# Designing a minibinder against a phage tail assembly protein

A helix-borne phenylalanine, flanked by leucines and a methionine, marked this site on a phage tail assembly protein from Thalassospira. Acidic residues and loops bordered the hydrophobic patch. The binder was a helical protein of 83 residues.

Target sequence: MKTSDDFNPEDIDLEGWVEPSDFGRKVQTLEYPLTVTVEDSSGKRTEEITHIEYRRPVGRDLDRLEKIEGTSKVFSATREFVHPLIFGDDRISLVKLGDLDAADSLRSMAIAFSFFPKPSRKTSAQ

Starting binder: SNFSSKRNEKIAYRARFMILAILVFIGAADGEDEEYIIEILEKIKYIAKKNPDLRPFFKEVLEEIKKINPDLKDVADAFKELV

The two are predicted to dock like this:
């Protein structure tokens, strides 16, 4: 009977820092805003990014998921998986995504993986 | 569809692995007690045993926990010997 421990992703509470958006997208509120430098004809200024929106993965994104499988650099590979999911904000380059606070970076990764279907099979105690 | 159920199950286990890894990192950073950390690590270990290609990721999870919270070194080292 001991082997019937049930992995339940629904025990994972993302609601405190994630909100739903249009078309099944998800919006992360950053605990520590990401500072970017914007340069235009008026000169340089700093802007704060307080929210990141993620689109749902498509089939091509699943192909990139396999890169994580064979690398000892799991966090950088995961950021490479996450970055193309960022919706509507060109200011966030892959390098800039690496500048997120550690807590926000981990939450970003959790959000990206929350789009995948849960395992359909529960260990049956029956 | 059922035709691609093996790939879907593999993807689902990878996603669950990554979510659990992230939860243990958050728990380590928040200073959760060792019983909580051990419970999550046992679930990650179970997935890594069923999915050998995830074992290098499990080793990295253990190293990262020690960086986040050095007080978890003995816990992380104990799980490292089981991989």
């Amino acid at each position: 009977m001991k082997t019937s421990d049930d992995f339940n992703p629904e025990d994972i509470d993302l609601e405190g820092w994630v909100e739903p958006s249009d078309f099944g997208r998800k919006v992360q509120t950053l605990e520590y805003p990401l500072t970017v430098t914007v340069e235009d004809s008026s000169g340089k200024r700093t802007e704060e990014i307080t929210h990141i929106e993620y689109r749902r993965p498509v089939g091509r994104d699943l192909d990139r998921l396999e890169k994580i499988e064979g690398t000892s650099k799991v966090f950088s590979a995961t950021r490479e998986f996450v970055h193309p999911l960022i919706f509507g904000d060109d200011r966030i380059s892959l390098v800039k995504l690496g500048d997120l606070d550690a807590a926000d970076s981990l939450r970003s990764m959790a959000i990206a993986f929350s789009f995948f279907p849960k395992p359909s099979r529960k260990t049956s105690a029956q | 569809s059922n035709f691609s159920s093996k790939r879907n199950e593999k993807i689902a286990y990878r996603a669950r692995f990554m979510i659990l890894a992230i939860l243990v990192f958050i728990g380590a950073a928040d200073g959760e007690d060792e019983e909580y950390i051990i419970e999550i690590l046992e679930k990650i270990k179970y997935i890594a045993k069923k999915n050998p290609d995830l074992r290098p990721f499990f080793k990295e999870v253990l190293e990262e926990i020690k960086k986040i919270n050095p007080d978890l070194k003995d816990v992380a080292d104990a799980f490292k010997e089981l991989v």

Every structure and outcome here came from computational prediction, and none was measured.

Initially, binder helix 1 lay across target Leu62, Leu106, Phe113 and Phe116, while helix 3 met the stretch from target Ile68 to Phe75. Each design mutated the incumbent, the best binder so far.

## 1. R14K + I19G

R14K + I19G was predicted to stabilize the complex greatly. Binder Arg14 had formed a salt bridge with target Glu69; lysine instead packed against target Leu65 and hydrogen-bonded to the backbone of Glu66 and Ile68, where carbonyl oxygens could suit its ammonium group. Binder Ile19 had rested on target Ile12 and Phe113, whereas glycine only grazed Phe113, perhaps letting the helix settle closer. Neither mutation was tested alone, and both were kept.

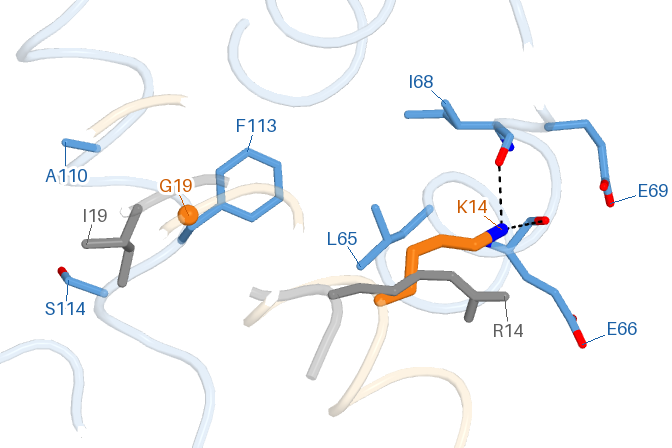
R14K + I19G near target Leu65, Glu66, Ile68 and Phe113, with old side chains gray, new ones orange and target residues blue. Here and below, any dashes link polar atoms that lie close in one sampled model; the description keeps to bonds found in a majority of the models.

## 2. R16I + I22S

R16I + I22S left computed binding essentially unchanged. Binder Ile16 touched target Pro119, as arginine had. Binder Ser22 retained target Met109 and Ala110 but gave up Leu106, while binder Phe25 gained target Val74 and Met109, possibly compensating. The incumbent stayed.

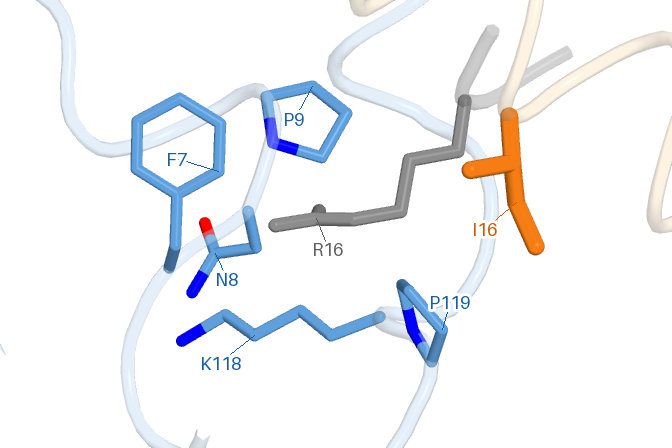
R16I beside target Lys118 and Pro119.

## 3. K50R + P56L

K50R + P56L brought a large predicted loss. Binder Lys50 had no lasting target contact, and Pro56 only brushed target Gly70. The variant could not be placed reliably, so contacts offered no explanation, though replacing a rigid proline might have altered helix 3.

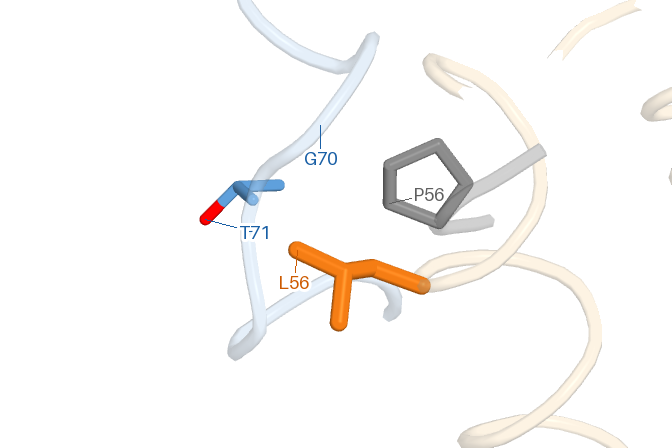
P56L near target Gly70 and Thr71.

## 4. I40G + E60K

With I40G + E60K, computed binding fell sharply. Binder residue 60 moved from target Ser72 to Val74, and binder Lys14 left target Leu65. Neither isoleucine nor glycine at binder position 40 steadily touched the target, but glycine may have weakened helix 2.

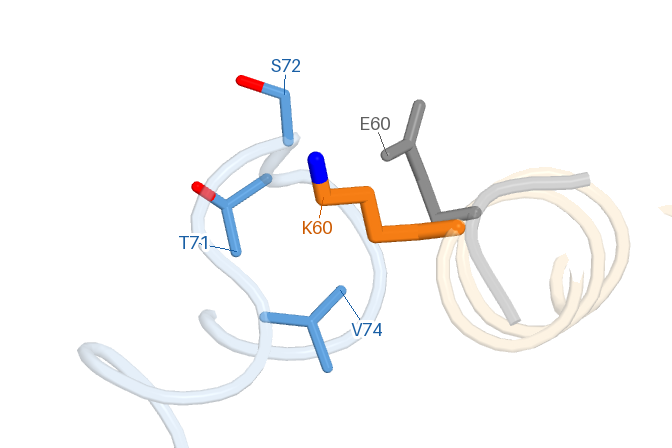
E60K beside target Ser72 and Val74.

## 5. I22S + K43E

I22S + K43E gave a predicted gain and became the incumbent. Reversing the charge at binder position 43 exchanged a salt bridge with target Asp11 for one with Arg121. Binder Ser22 again kept target Met109 and Ala110 without Leu106. The pose shifted, bringing binder Met18, Phe25 and Ile26 against target Val74, Met109 and Arg107, respectively. Comparison with design 2 hinted that K43E helped, although R16I could have masked a benefit of serine there.

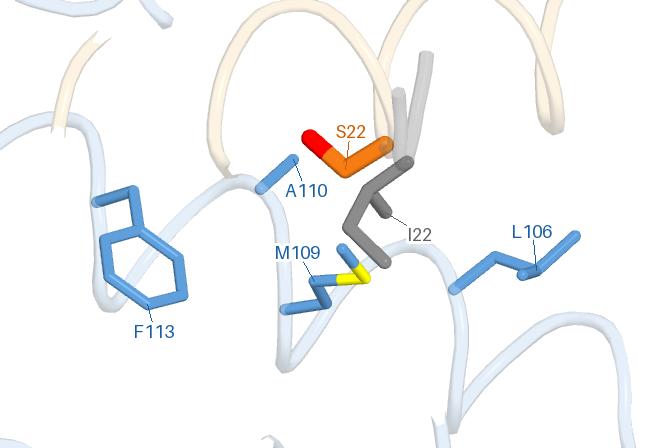
I22S among target Leu106, Met109, Ala110 and Phe113.

## 6. L20R + E60D

L20R + E60D was predicted to destabilize the complex. Binder Leu20 had packed against target Phe7, but the charged arginine merely skimmed Ile12. Binder Asp60 kept glutamate's backbone hydrogen bond to target Val74 but no longer reached Lys73. Binder Glu43 also lost its salt bridge with target Arg121.

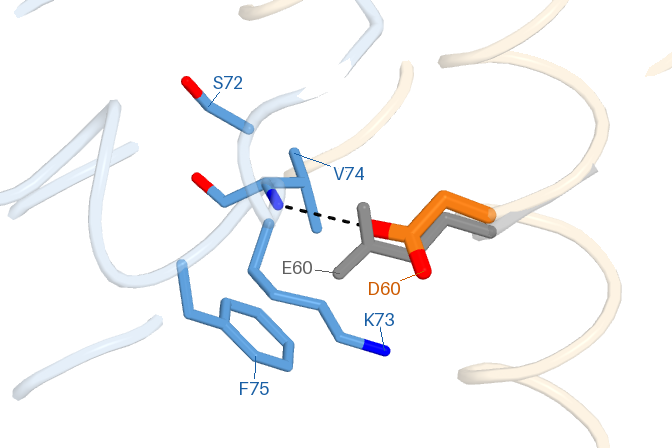
E60D beside target Lys73 and Val74.

## 7. S22V + E60R

A large predicted loss followed S22V + E60R. Binder Val22 added target Leu106 and Phe113 to serine's contacts, yet binder Lys14, Met18 and Phe25 each lost packing. Binder Arg60 hydrogen-bonded to the target backbone at Ser72 instead of Val74. Its positive charge may have been unwelcome near target Lys73, consistent with design 4.

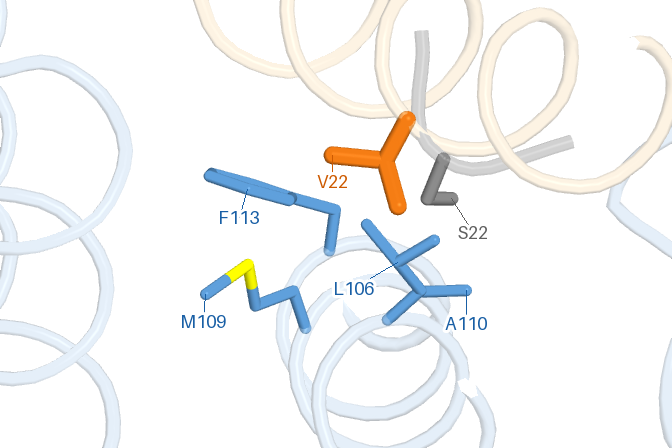
S22V among target Leu106, Met109, Ala110 and Phe113.

## 8. E43G + P56L + E60R

Computed binding dropped steeply with E43G + P56L + E60R. The replaced binder residues had bridged to target Arg121, packed on Gly70 and hydrogen-bonded to Val74, respectively. No dependable pose emerged, so the cause remained unresolved, although P56L and E60R had both accompanied earlier losses.

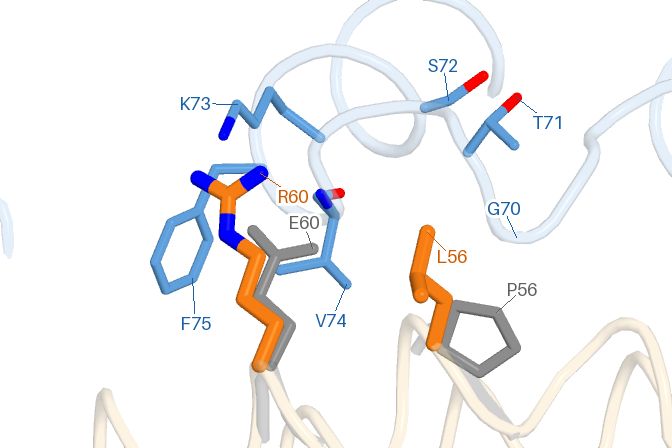
E60R and P56L near target Gly70 to Phe75, with the variant laid onto the earlier design's pose.

## 9. I11W + E64M

I11W + E64M was predicted to destabilize the complex severely. Binder Trp11 retained target Leu62 and Leu65 but traded Glu66 for Phe116. Binder Arg7 lost its salt bridges with target Asp63 and Glu66, suggesting that the bulky indole displaced this end of the helix. Binder Met64 packed on target Phe75, as glutamate had.

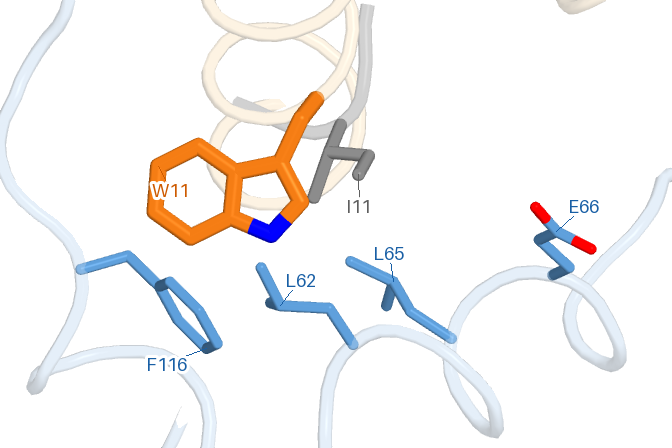
I11W among target Leu62, Leu65, Glu66 and Phe116.

## 10. R7E + A15M + E64A

R7E + A15M + E64A produced a large predicted loss. Binder Glu7 lost arginine's salt bridges and was presumably repelled by target Asp63 and Glu66. Binder Met15 reached beyond alanine's partner, target Phe116, to Leu65 and Phe113, but binder Lys14 lost backbone hydrogen bonds. Binder Ala64 still touched target Phe75.

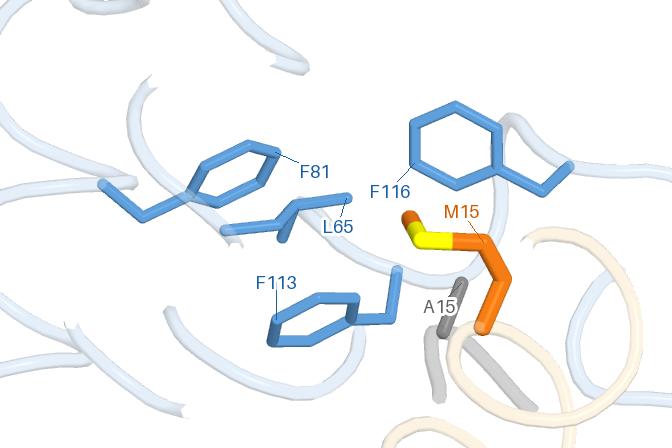
A15M among target Leu65, Phe113 and Phe116.

## 11. L23A + E64Y

Computed binding went down with L23A + E64Y. Binder Leu23 had grazed target Ile12, whereas alanine packed on Pro9. Binder Tyr64 kept the contact with target Phe75, and binder Ile26 left target Arg107. These modest changes did not clearly explain the loss.

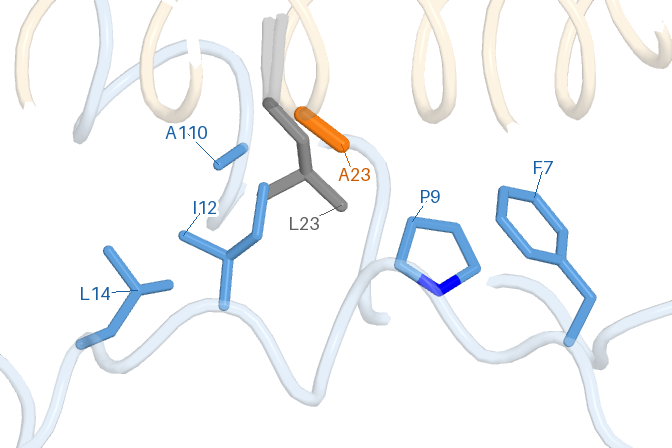
L23A near target Phe7, Pro9 and Ile12.

## 12. I11P + Y46F

I11P + Y46F sent computed binding far down. Binder Pro11 retained target Glu66 but lost Leu62 and Leu65, and binder Arg7 again lost its salt bridges. Lacking a backbone amide hydrogen, proline probably distorted helix 1. Binder Phe46 also lost tyrosine's contact with target Arg121.

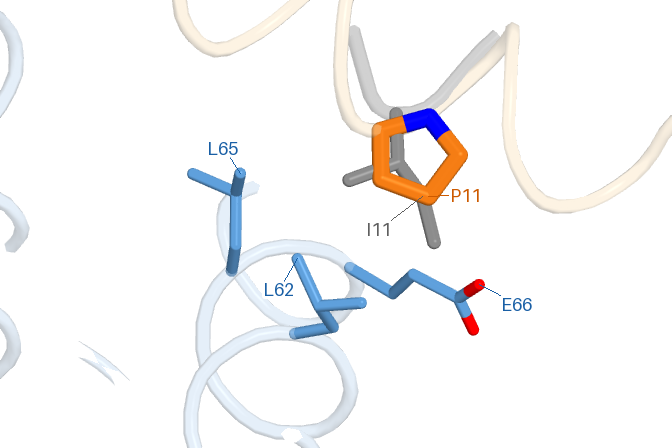
I11P beside target Leu62, Leu65 and Glu66.

## 13. E9K + S22N + E60A

E9K + S22N + E60A led to a predicted loss. Binder Lys9 lost glutamate's faint contacts with target Ser120 and Lys122. Binder Ala60 still touched target Val74 but could not make the side-chain hydrogen bond. Binder Asn22 kept serine's partners, yet binder Met18, Phe25 and Ile26 shed the contacts gained in design 5, perhaps because asparagine needed more room.

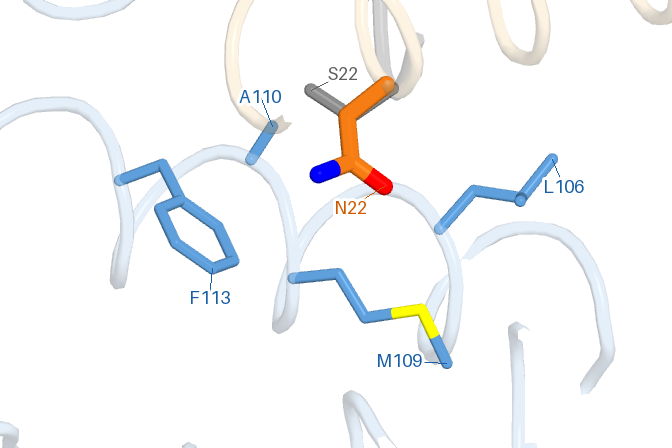
S22N beside target Met109 and Ala110.

## 14. A15L + L23D + P56K

A15L + L23D + P56K was predicted to destabilize the complex greatly. Like methionine earlier, binder Leu15 added target Leu65 and Phe113. The pose shifted and binder Lys14 left target Leu65, again suggesting crowding. Binder Asp23 put a charge against nonpolar target Phe7 and Pro9, while binder Lys56 only brushed the target Gly70 on which proline had packed.

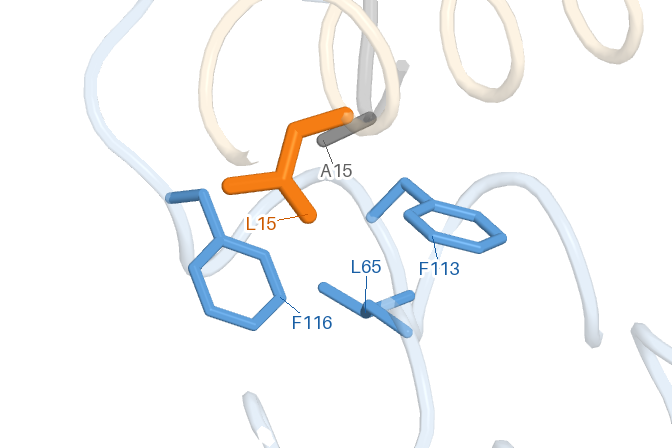
A15L among target Leu65, Phe113 and Phe116.

## 15. K14Q + E60Q

The predicted loss from K14Q + E60Q was large. Neutral binder Gln14 lost lysine's hydrogen bonds to the backbone of target Leu65, Glu66 and Ile68, suggesting that this niche preferred an ammonium group. Binder Gln60 shifted its hydrogen bond from target Val74 to Ser72, and binder Asp53 came near the like-charged target Glu69.

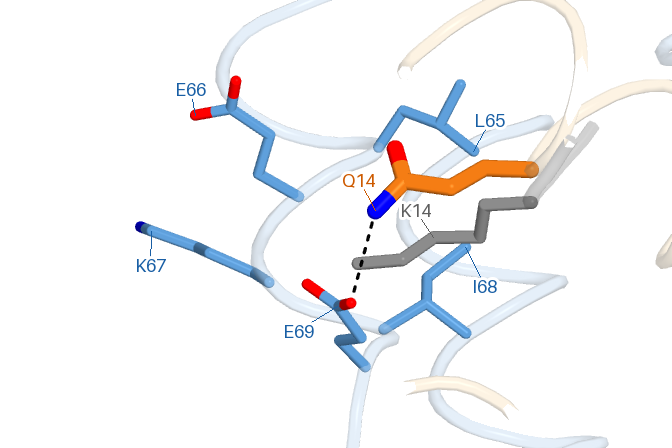
K14Q beside target Leu65, Glu66, Ile68 and Glu69.

## 16. R16Y + M18L + E60V

R16Y + M18L + E60V was predicted to stabilize the complex and became the incumbent. Binder Tyr16 gave up arginine's backbone hydrogen bond to target Phe7 but packed on Pro9, Lys118 and Pro119, probably relieving repulsion from Lys118. Binder Leu18 kept target Phe113 and exchanged Val74 for Ile68. Binder Val60 moved from target Lys73 and Val74 to Gly70 and Thr71, showing that glutamate's hydrogen bond was dispensable in this combination. No mutation could be credited individually.

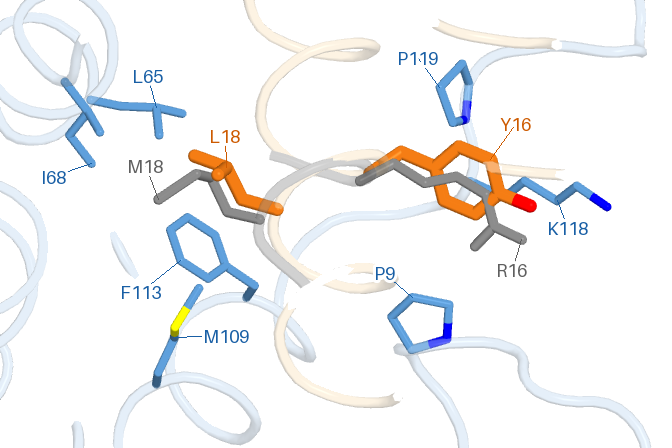
R16Y and M18L near target Pro9, Ile68, Phe113, Lys118 and Pro119.

## 17. I26L + Y36K + Y46E

Computed binding declined with I26L + Y36K + Y46E. Binder Leu26 preserved isoleucine's contacts with target Trp17, Leu106 and Arg107. Binder Lys36 still met target Phe7, perhaps less favorably without an aromatic ring, and binder Glu43 lost that contact. Binder Glu46 lacked tyrosine's light touch on target Arg121.

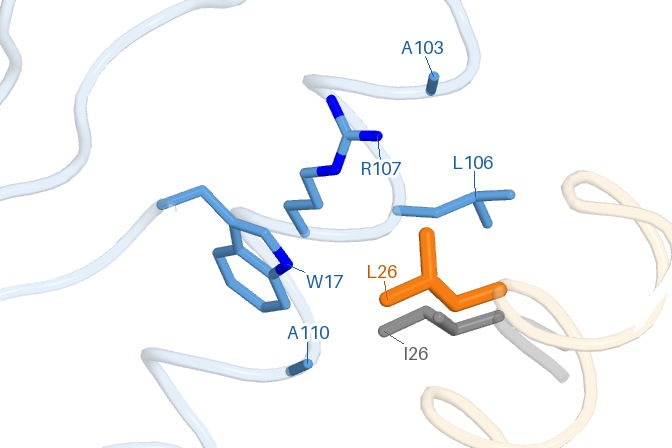
I26L among target Trp17, Leu106 and Arg107.

## What the target wanted from a binder

Design 16 was the best overall, a large predicted gain over the start with a confidently modelled interface. It carried R14K + R16Y + M18L + I19G + I22S + K43E + E60V.

Final binder: SNFSSKRNEKIAYKAYFLGLASLVFIGAADGEDEEYIIEILEEIKYIAKKNPDLRPFFKVVLEEIKKINPDLKDVADAFKELV

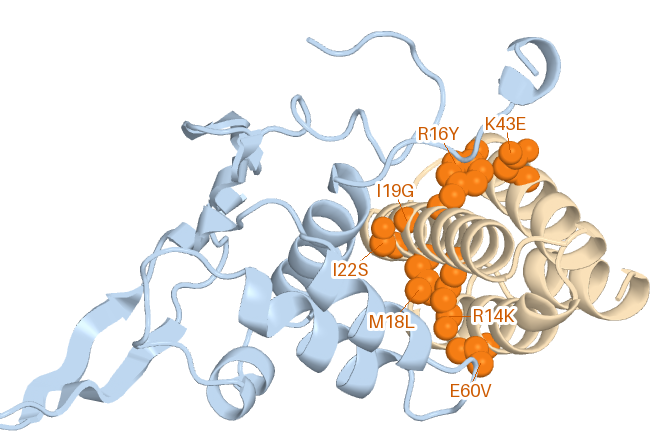
The final complex, with the target pale blue, the binder pale orange and side chains differing from the start as orange spheres.

Because mutations came in groups, individual preferences remained inferences. The predictions favored binder Arg7 against target Asp63 and Glu66, binder Lys14 against the backbone from target Leu65 to Ile68, and binder Glu43 opposite target Arg121.

Along helix 1, they favored small residues at binder positions 15, 19 and 22, with Ile11, Leu18, Phe25 and Ile26 covering the hydrophobic patch and Tyr16 meeting the target's prolines. Binder Leu20, Leu23 and Tyr36 packed around target Phe7, while binder Pro56, Phe57 and Val60 lay against the loop containing target Gly70.

The predictions argued against tryptophan or proline at binder position 11, bulk at 15, charge at 20 or 23, replacement of Pro56, and positive charge at 60. Extra contacts at one position often came with lost contacts nearby and no predicted gain.